The target is a HigB family toxin from a type II toxin-antitoxin system. The binding site is mainly a face of beta strands, where hydrophobic and aromatic side chains lie among histidines, bordered by lysines and arginines.

Target sequence: MHIVTEKHLNGASEQYSEAAKEVAAWRKIAKAARWRNFLEVRQVFKDADDVGGYVIFNIRQNRYRLITIIHYSREKDGRSTEGHIYIRSFLTHKQYDNRANWDRGVPR

The starting design is an 88-residue minibinder: DKNEVEVFLKNKNNPKKAVIGYLERDGDKITLEAIEIFGKPAPQKDIEVELSKKDKEKVIKGIEKKEEVVFDLSVFAKYLLENYGVEV

Here is the predicted structure of the unmutated complex.
């Protein structure tokens, strides 16, 4: 998958140094993937959620939430597209419990 | 990455009503893929867009420089209405 807004991952690693290794592992797996749907995401990340058009990953077990929007790989002109992952937010579990912190209508 | 660029469609009258997405070039064709419309996830769609020569050149330069391009939302108003039901 092509990861967009990678600067949001770099910021998360700098702010939450204990998550840095798992963020790097997630990034490596996601860059190599060609997920066609959410079921394929869950085959790799079994505790991922699809909520209101967001795909949500757990980092450091349940301590952090990585909030994304995924446009999946598909067939186009006889070729499989890479797909895109938009990094929306990286939140603590407590921050994620308030939906307004990640599902609120402002750009960026 | 090589034939695409991030796009930000701004609304000067309401900054919260913006669109984030990608413009992809394939020869003479430019396609829009909106990712976030007014702060909410957009359905996955590829939308062929016809741009003026000046706007198309802006997209091409953004692709070459790997720099996000910014347009007024009105430039894409008909495509947003037709494909997402969004009024500008």
């Amino acid at each position: 998958m092509h990861i967009v807004t990678e600067k949001h991952l770099n910021g998360a690693s700098e702010q939450y140094s204990e998550a840095a290794k798992e963020v790097a592992a997630w990034r490596k797996i996601a860059k190599a993937a060609r997920w066609r749907n959410f079921l394929e995401v869950r085959q790799v990340f079994k505790d991922a959620d699809d909520v209101g058009g967001y795909v949500i990953f757990n980092i450091r077990q349940n301590r952090y939430r990585l909030i994304t929007i995924i446009h999946y790989s598909r067939e186009k002109d006889g070729r499989s597209t890479e797909g895109h992952i938009y990094i929306r937010s990286f939140l603590t579990h407590k921050q994620y419990d308030n939906r307004a912190n990640w599902d609120r209508g402002v750009p960026r | 990455d090589k034939n695409e660029v991030e796009v930000f469609l701004k609304n000067k009258n309401n900054p919260k009503k913006a669109v984030i997405g990608y413009l992809e070039r394939d020869g003479d064709k430019i396609t829009l893929e909106a990712i976030e419309i007014f702060g909410k996830p957009a359905p996955q769609k590829d939308i062929e867009v016809e741009l003026s020569k000046k706007d198309k050149e802006k997209v091409i330069k953004g692709i070459e420089k790997k720099e996000e391009v910014v347009f007024d939302l009105s430039v894409f108003a008909k495509y947003l209405l037709e494909n997402y039901g969004v009024e500008v």

All structures and shifts in binding here are computed, not measured. Each step changes the binder, working from the baseline, the best design so far.

## Step 1: Isoleucine in a loop

How does P41I alter the way the binder recognises the target? Recognition is predicted to worsen, so the baseline stays.

Proline and isoleucine at this loop position both rest against target G53, Y54 and I69. Elsewhere, new hydrogen bonds appear, but binder K16 and I20 lose touch with target V106 and R108, and binder E33 loses its hydrogen bond to target H71. The cost may lie in these wider shifts.

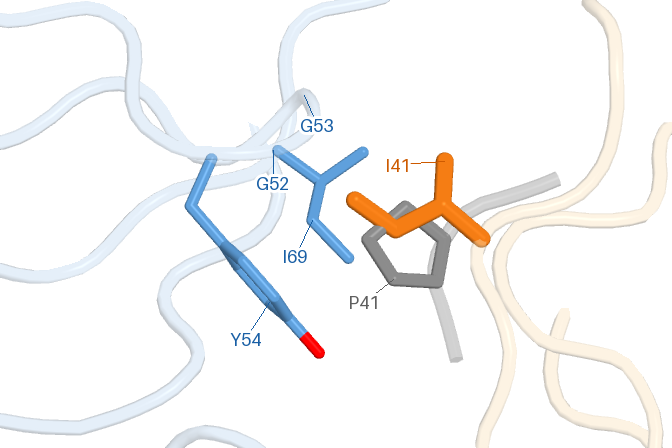
P41I beside target G53, Y54 and I69, with the old side chain gray, the new one orange and target residues blue. Throughout, dashed lines are the polar contacts of just the one model drawn; a bond that most other predictions lack is treated as absent in the text.

## Step 2: Aspartate to proline

What does D46P do to target engagement? Engagement is predicted to stay about the same, and the change is not kept.

Binder D46, in a loop, forms salt bridges with target R74 and K76, whereas proline simply lies against that arginine. The packing may compensate, or these ion pairs may contribute little.

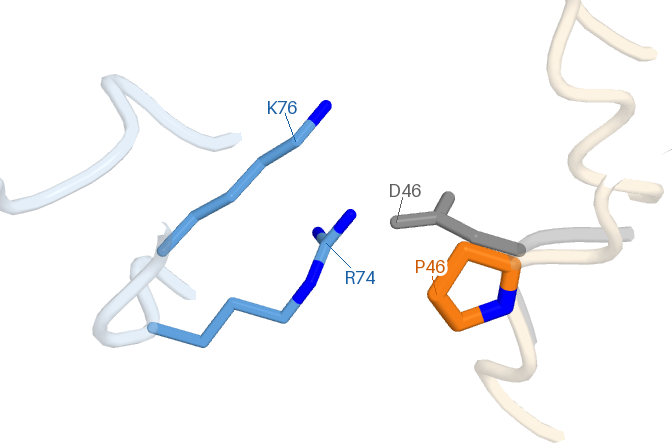
D46P with target R74 and K76.

## Step 3: The chain's start and two strands

Does D1N+E6D+A34P compromise binding relative to the baseline? No, it is a predicted improvement and becomes the new baseline.

Binder N1 gains a backbone hydrogen bond with target E82. On the first strand, the shorter D6 stays against target V4 and adds a hydrogen bond to target H2. Binder position 34 only grazes target H71 either way. The new bonds plausibly help, but no single change can take the credit.

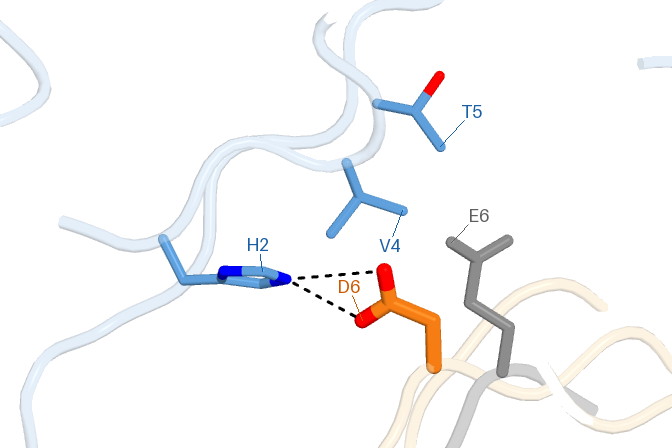
E6D with target H2, V4 and T5.

## Step 4: One smaller residue, two larger

Is D6A+G39K+D46Y worth making? Probably not; binding is predicted to fall sharply, and the baseline stands.

The variant has no reliable placement, so only the old contacts offer clues. Alanine cannot make binder D6's hydrogen bond to target H2, and tyrosine cannot make binder D46's salt bridges. Binder G39 bonds through the backbone with target Y54 and R88, and lysine might distort that loop or repel the arginine.

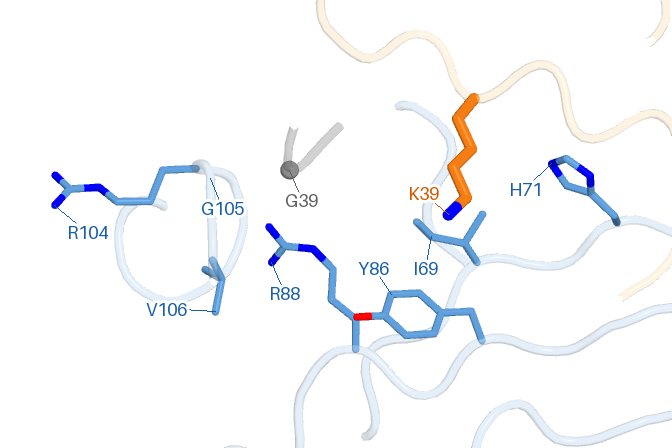
G39K laid onto the baseline pose, near target Y86, R88 and R104.

## Step 5: Two glutamates and an isoleucine

How does F8I+I35E+Q44E affect recognition? Predicted recognition is much worse, and the changes are dropped.

No dependable bound arrangement emerges. In the baseline, binder F8 has no lasting contact, while binder Q44 meets target H71 and Y72. Binder I35, on the third strand, nestles among target I69, H71, H84 and Y86. Burying a charge there is a likely cost, though it is not tested alone.

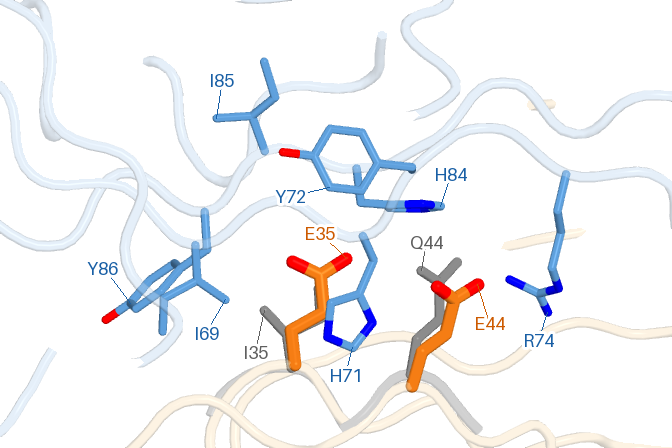
I35E+Q44E laid onto the baseline pose, with target I69, H71, Y72, H84 and Y86.

## Step 6: Serine in a loop

What follows from P41S for target engagement? Far weaker engagement is predicted, so proline stays.

Serine still touches target G53, Y54 and I69, and even hydrogen-bonds to that glycine's backbone. However, binder D6 loses its packing with target V4, as does binder I35 with target H84. A small polar residue may suit this patch poorly, or leave the loop too flexible.

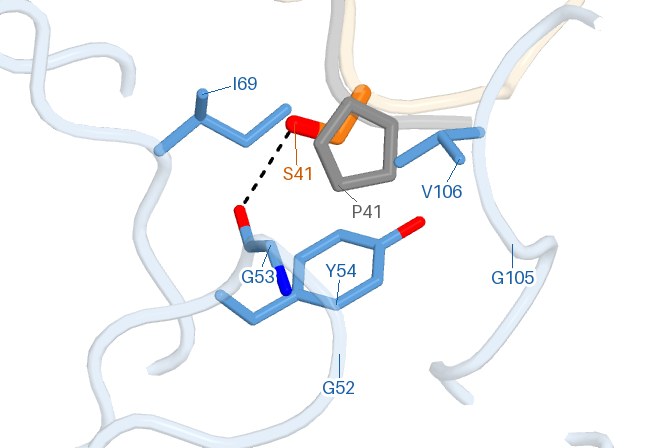
P41S with target G53, Y54 and I69.

## Step 7: Two aromatics and a lysine

Does F8L+Y22P+K40E weaken binding? No, it roughly matches the baseline in the prediction, and is not carried forward.

Binder position 8 has no steady partner before or after, and proline at 22, on the second strand, still meets target H84. Binder K40's salt bridge to target D103 disappears, but so does a close approach between binder D26 and target D77, two like charges. These effects may offset each other.

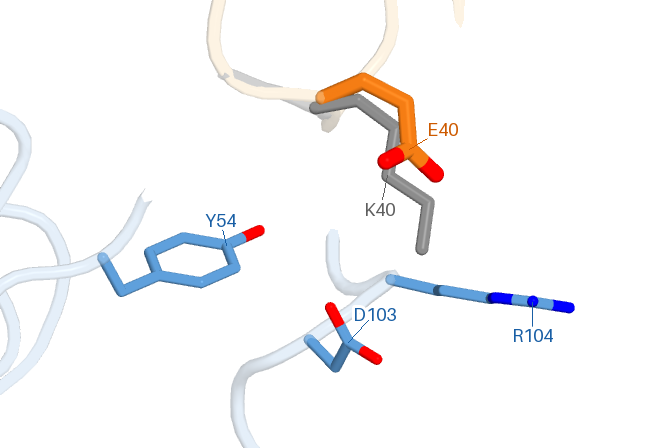
K40E with target Y54, D103 and R104.

## Step 8: Amide to acid

Is Q44E worthwhile by itself? Probably not; predicted binding falls, and glutamine stays.

Binder Q44 leans on target H71 and hydrogen-bonds to the backbone of target Y72. Glutamate keeps the first contact but trades the second for a salt bridge with target R74. Unlike an amide, a carboxylate cannot donate a hydrogen bond, and the new ion pair seems insufficient compensation.

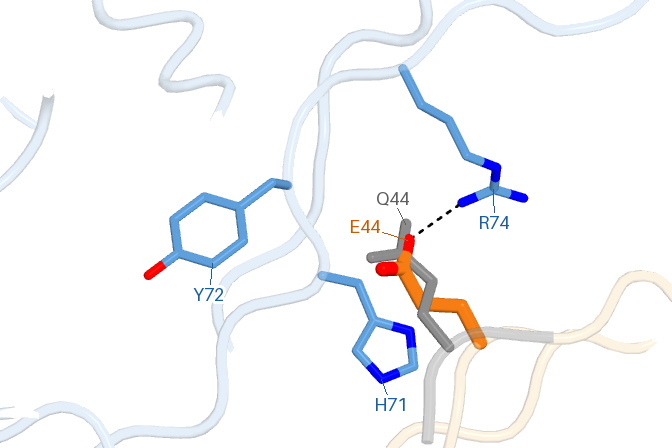
Q44E with target H71, Y72 and R74.

## Step 9: Leucine on the first strand

How does E4L alter recognition? Modelled recognition worsens greatly, so the baseline holds.

Binder E4 hydrogen-bonds to target H84, while leucine only packs against target H2 and H84. Salt bridges from binder E24 to target K76 and from binder E33 to target R74 also vanish. The polar contact may help align the binder's sheet in a way that hydrophobic packing does not.

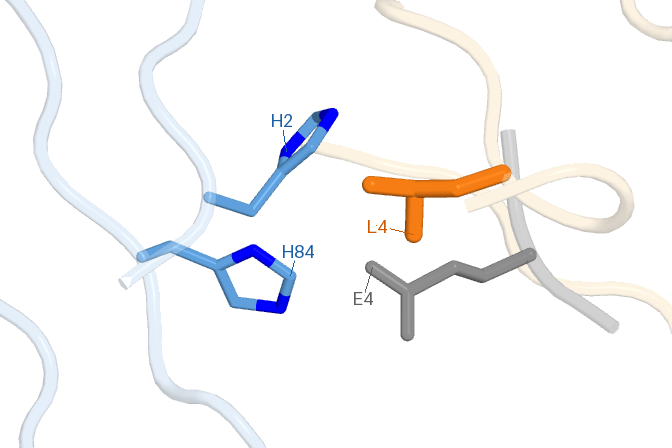
E4L with target H2 and H84.

## Step 10: The second strand and a loop

What should Y22W+E24A+Q44D do to engagement? Weaker engagement is predicted, and none of the changes is kept.

Binder W22 adds packing with target H71. Binder D44 retains the bond to target Y72 and pairs with target R74. Alanine at 24, however, gives up salt bridges to target K76 and R79. Either that loss or the acid at 44 could contribute, and the tryptophan's effect is not isolated.

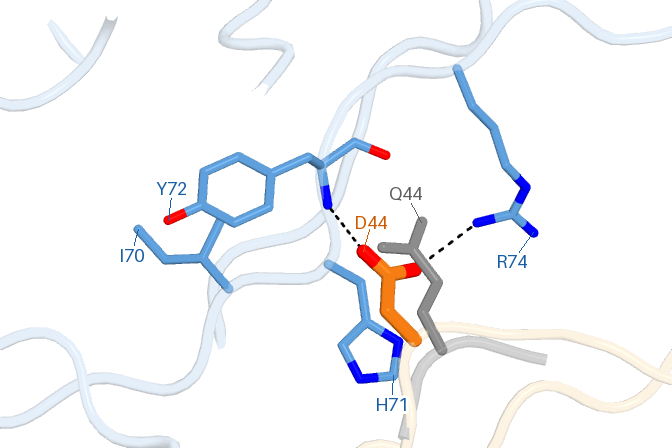
Q44D with target H71, Y72 and R74.

## Step 11: Three conservative swaps

Does K16R+I35V+E68Q compromise binding? Yes, the predicted loss is large, and the baseline remains.

Binder R16 reaches target V106, and position 68 stays without a steady partner. Valine at 35, one carbon smaller, no longer reaches target H84, and binder D6 loses its contacts with target H2 and V4. Thinner central packing might loosen the interface, but the blame cannot be assigned to valine alone.

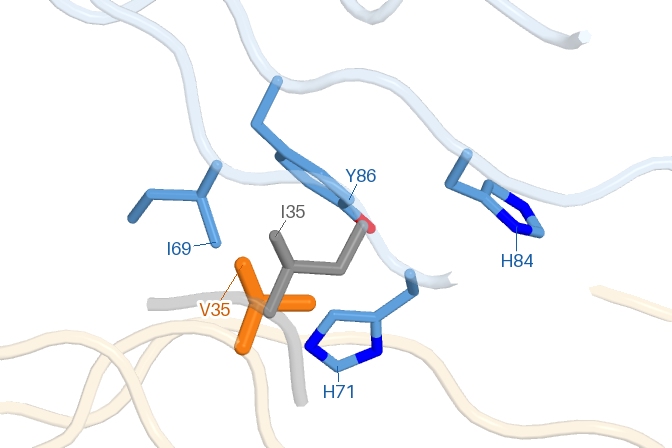
I35V with target I69, H71, H84 and Y86.

## Step 12: Three smaller side chains

Is P43A+Q44D+E68D worth it? Probably not; binding is expected to drop, so the changes are set aside.

Binder positions 43 and 68 have little contact either way. Binder D44 gains a salt bridge to target R74, this time without the bond to target Y72. Every variant with an acid at 44 has fared worse, with or without that bond, suggesting that the charge itself fits poorly.

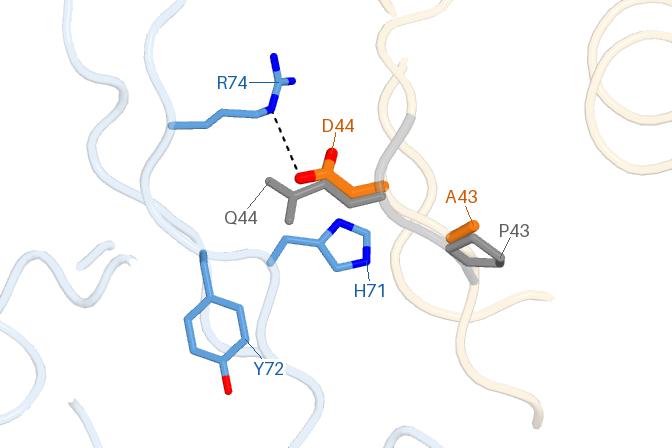
P43A+Q44D with target H71, Y72 and R74.

## Step 13: A shift in charge

How does E24V+E33Q+F38R affect recognition of the target? Computed recognition worsens, leaving the baseline in place.

Binder V24 cannot form the salt bridges to target K76 and R79. Binder Q33 loses the contacts with target H71 and the salt bridge to target R74, while binder R38 finds no steady partner. Making the binder more positive probably suits this basic surface poorly.

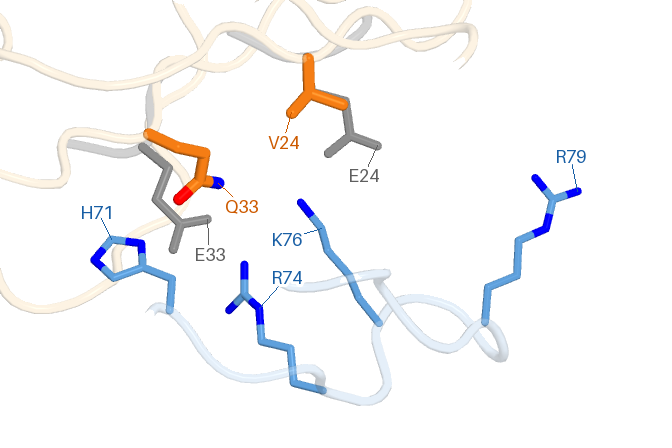
E24V+E33Q with target H71, R74, K76 and R79.

## Step 14: The third strand and a loop

What is the consequence of T31E+E36I+Q44L for engagement? It is predicted to be much weaker, and the variant is discarded.

Its position on the target is uncertain. In the baseline, binder T31 only brushes target K76, but binder E36 lies against target I69 and Y86 and pairs with target R88. Hydrophobic residues at 36 and 44 can supply neither that salt bridge nor the bond to target Y72, which may explain the loss.

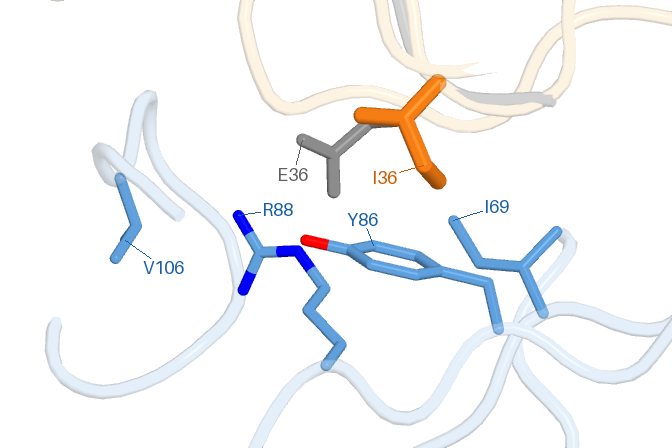
E36I laid onto the baseline pose, with target I69, Y86 and R88.

## Step 15: Position 41 revisited

Does P41I compromise binding relative to the current baseline? No, here it is a predicted improvement and becomes the new baseline.

Isoleucine again covers target G53, Y54 and I69. Binder Y22 gains a hydrogen bond to target H71, while binder E33 leaves that histidine and pairs with target K76. Binder I35 loses target H84, so that contact appears dispensable. Only D1N+E6D+A34P separates this from step 1, so the effect seems to depend on background; the local contacts do not explain the reversal.

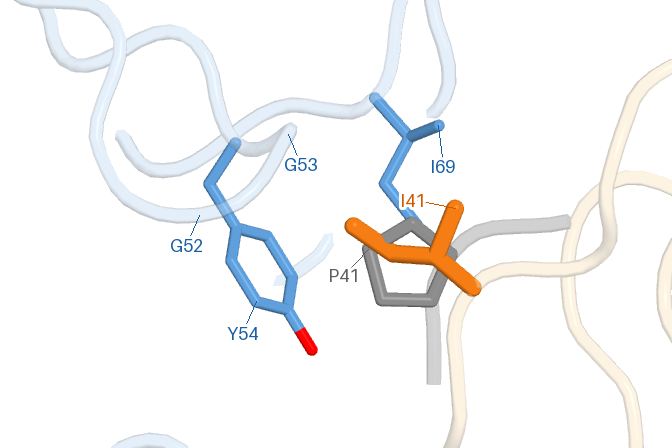
P41I with target G52, G53, Y54 and I69.

## Step 16: Changes on three strands

Is I20V+E33F+D72P worth making? Probably, yes. A gain in binding is predicted, and all three changes are kept.

Binder V20 stays against target Y86 but loses target R108. Binder F33 only skims target R74 and K76, giving up the salt bridges, and binder position 72 has no steady target contact. Binder D26 no longer sits near target D77, which may ease repulsion, but the contacts do not clearly explain the gain.

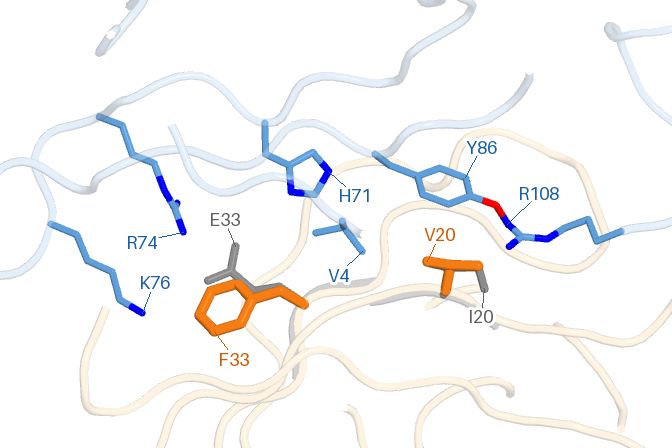
I20V+E33F with target R74, K76, Y86 and R108.

## What the target wants

The best design carries D1N+E6D+I20V+E33F+A34P+P41I+D72P. It has a confidently modelled interface and is predicted to bind far better than the start.

Final sequence: NKNEVDVFLKNKNNPKKAVVGYLERDGDKITLFPIEIFGKIAPQKDIEVELSKKDKEKVIKGIEKKEEVVFPLSVFAKYLLENYGVEV

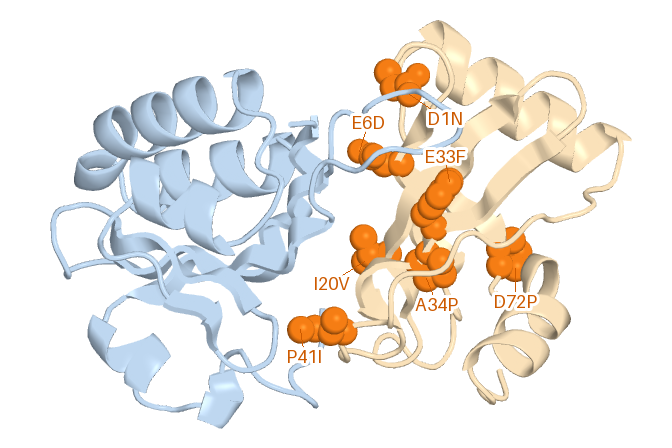
The final complex, with the target pale blue, the binder pale orange and side chains that differ from the start as orange spheres.

The predictions favor a hydrophobic centre, with binder I35 against target I69, H71 and Y86, and binder V20 against target Y86. Position 41 suits a nonpolar residue over target G53, Y54 and I69, with isoleucine preferred only once D1N+E6D+A34P is present.

Around that centre, they favor well-placed polar groups: binder E4 at target H84, binder D6 at target H2, binder E24 at target K76, binder E36 at target R88, and a neutral glutamine at 44 against target H71. The salt bridges from binder positions 33, 40 and 46 appear expendable.

They argue most directly against leucine at binder position 4, serine at 41 and glutamate at 44. Less certainly, since these changes come in groups, they disfavor charging or shrinking position 35 and removing the acids at 6, 24 and 36.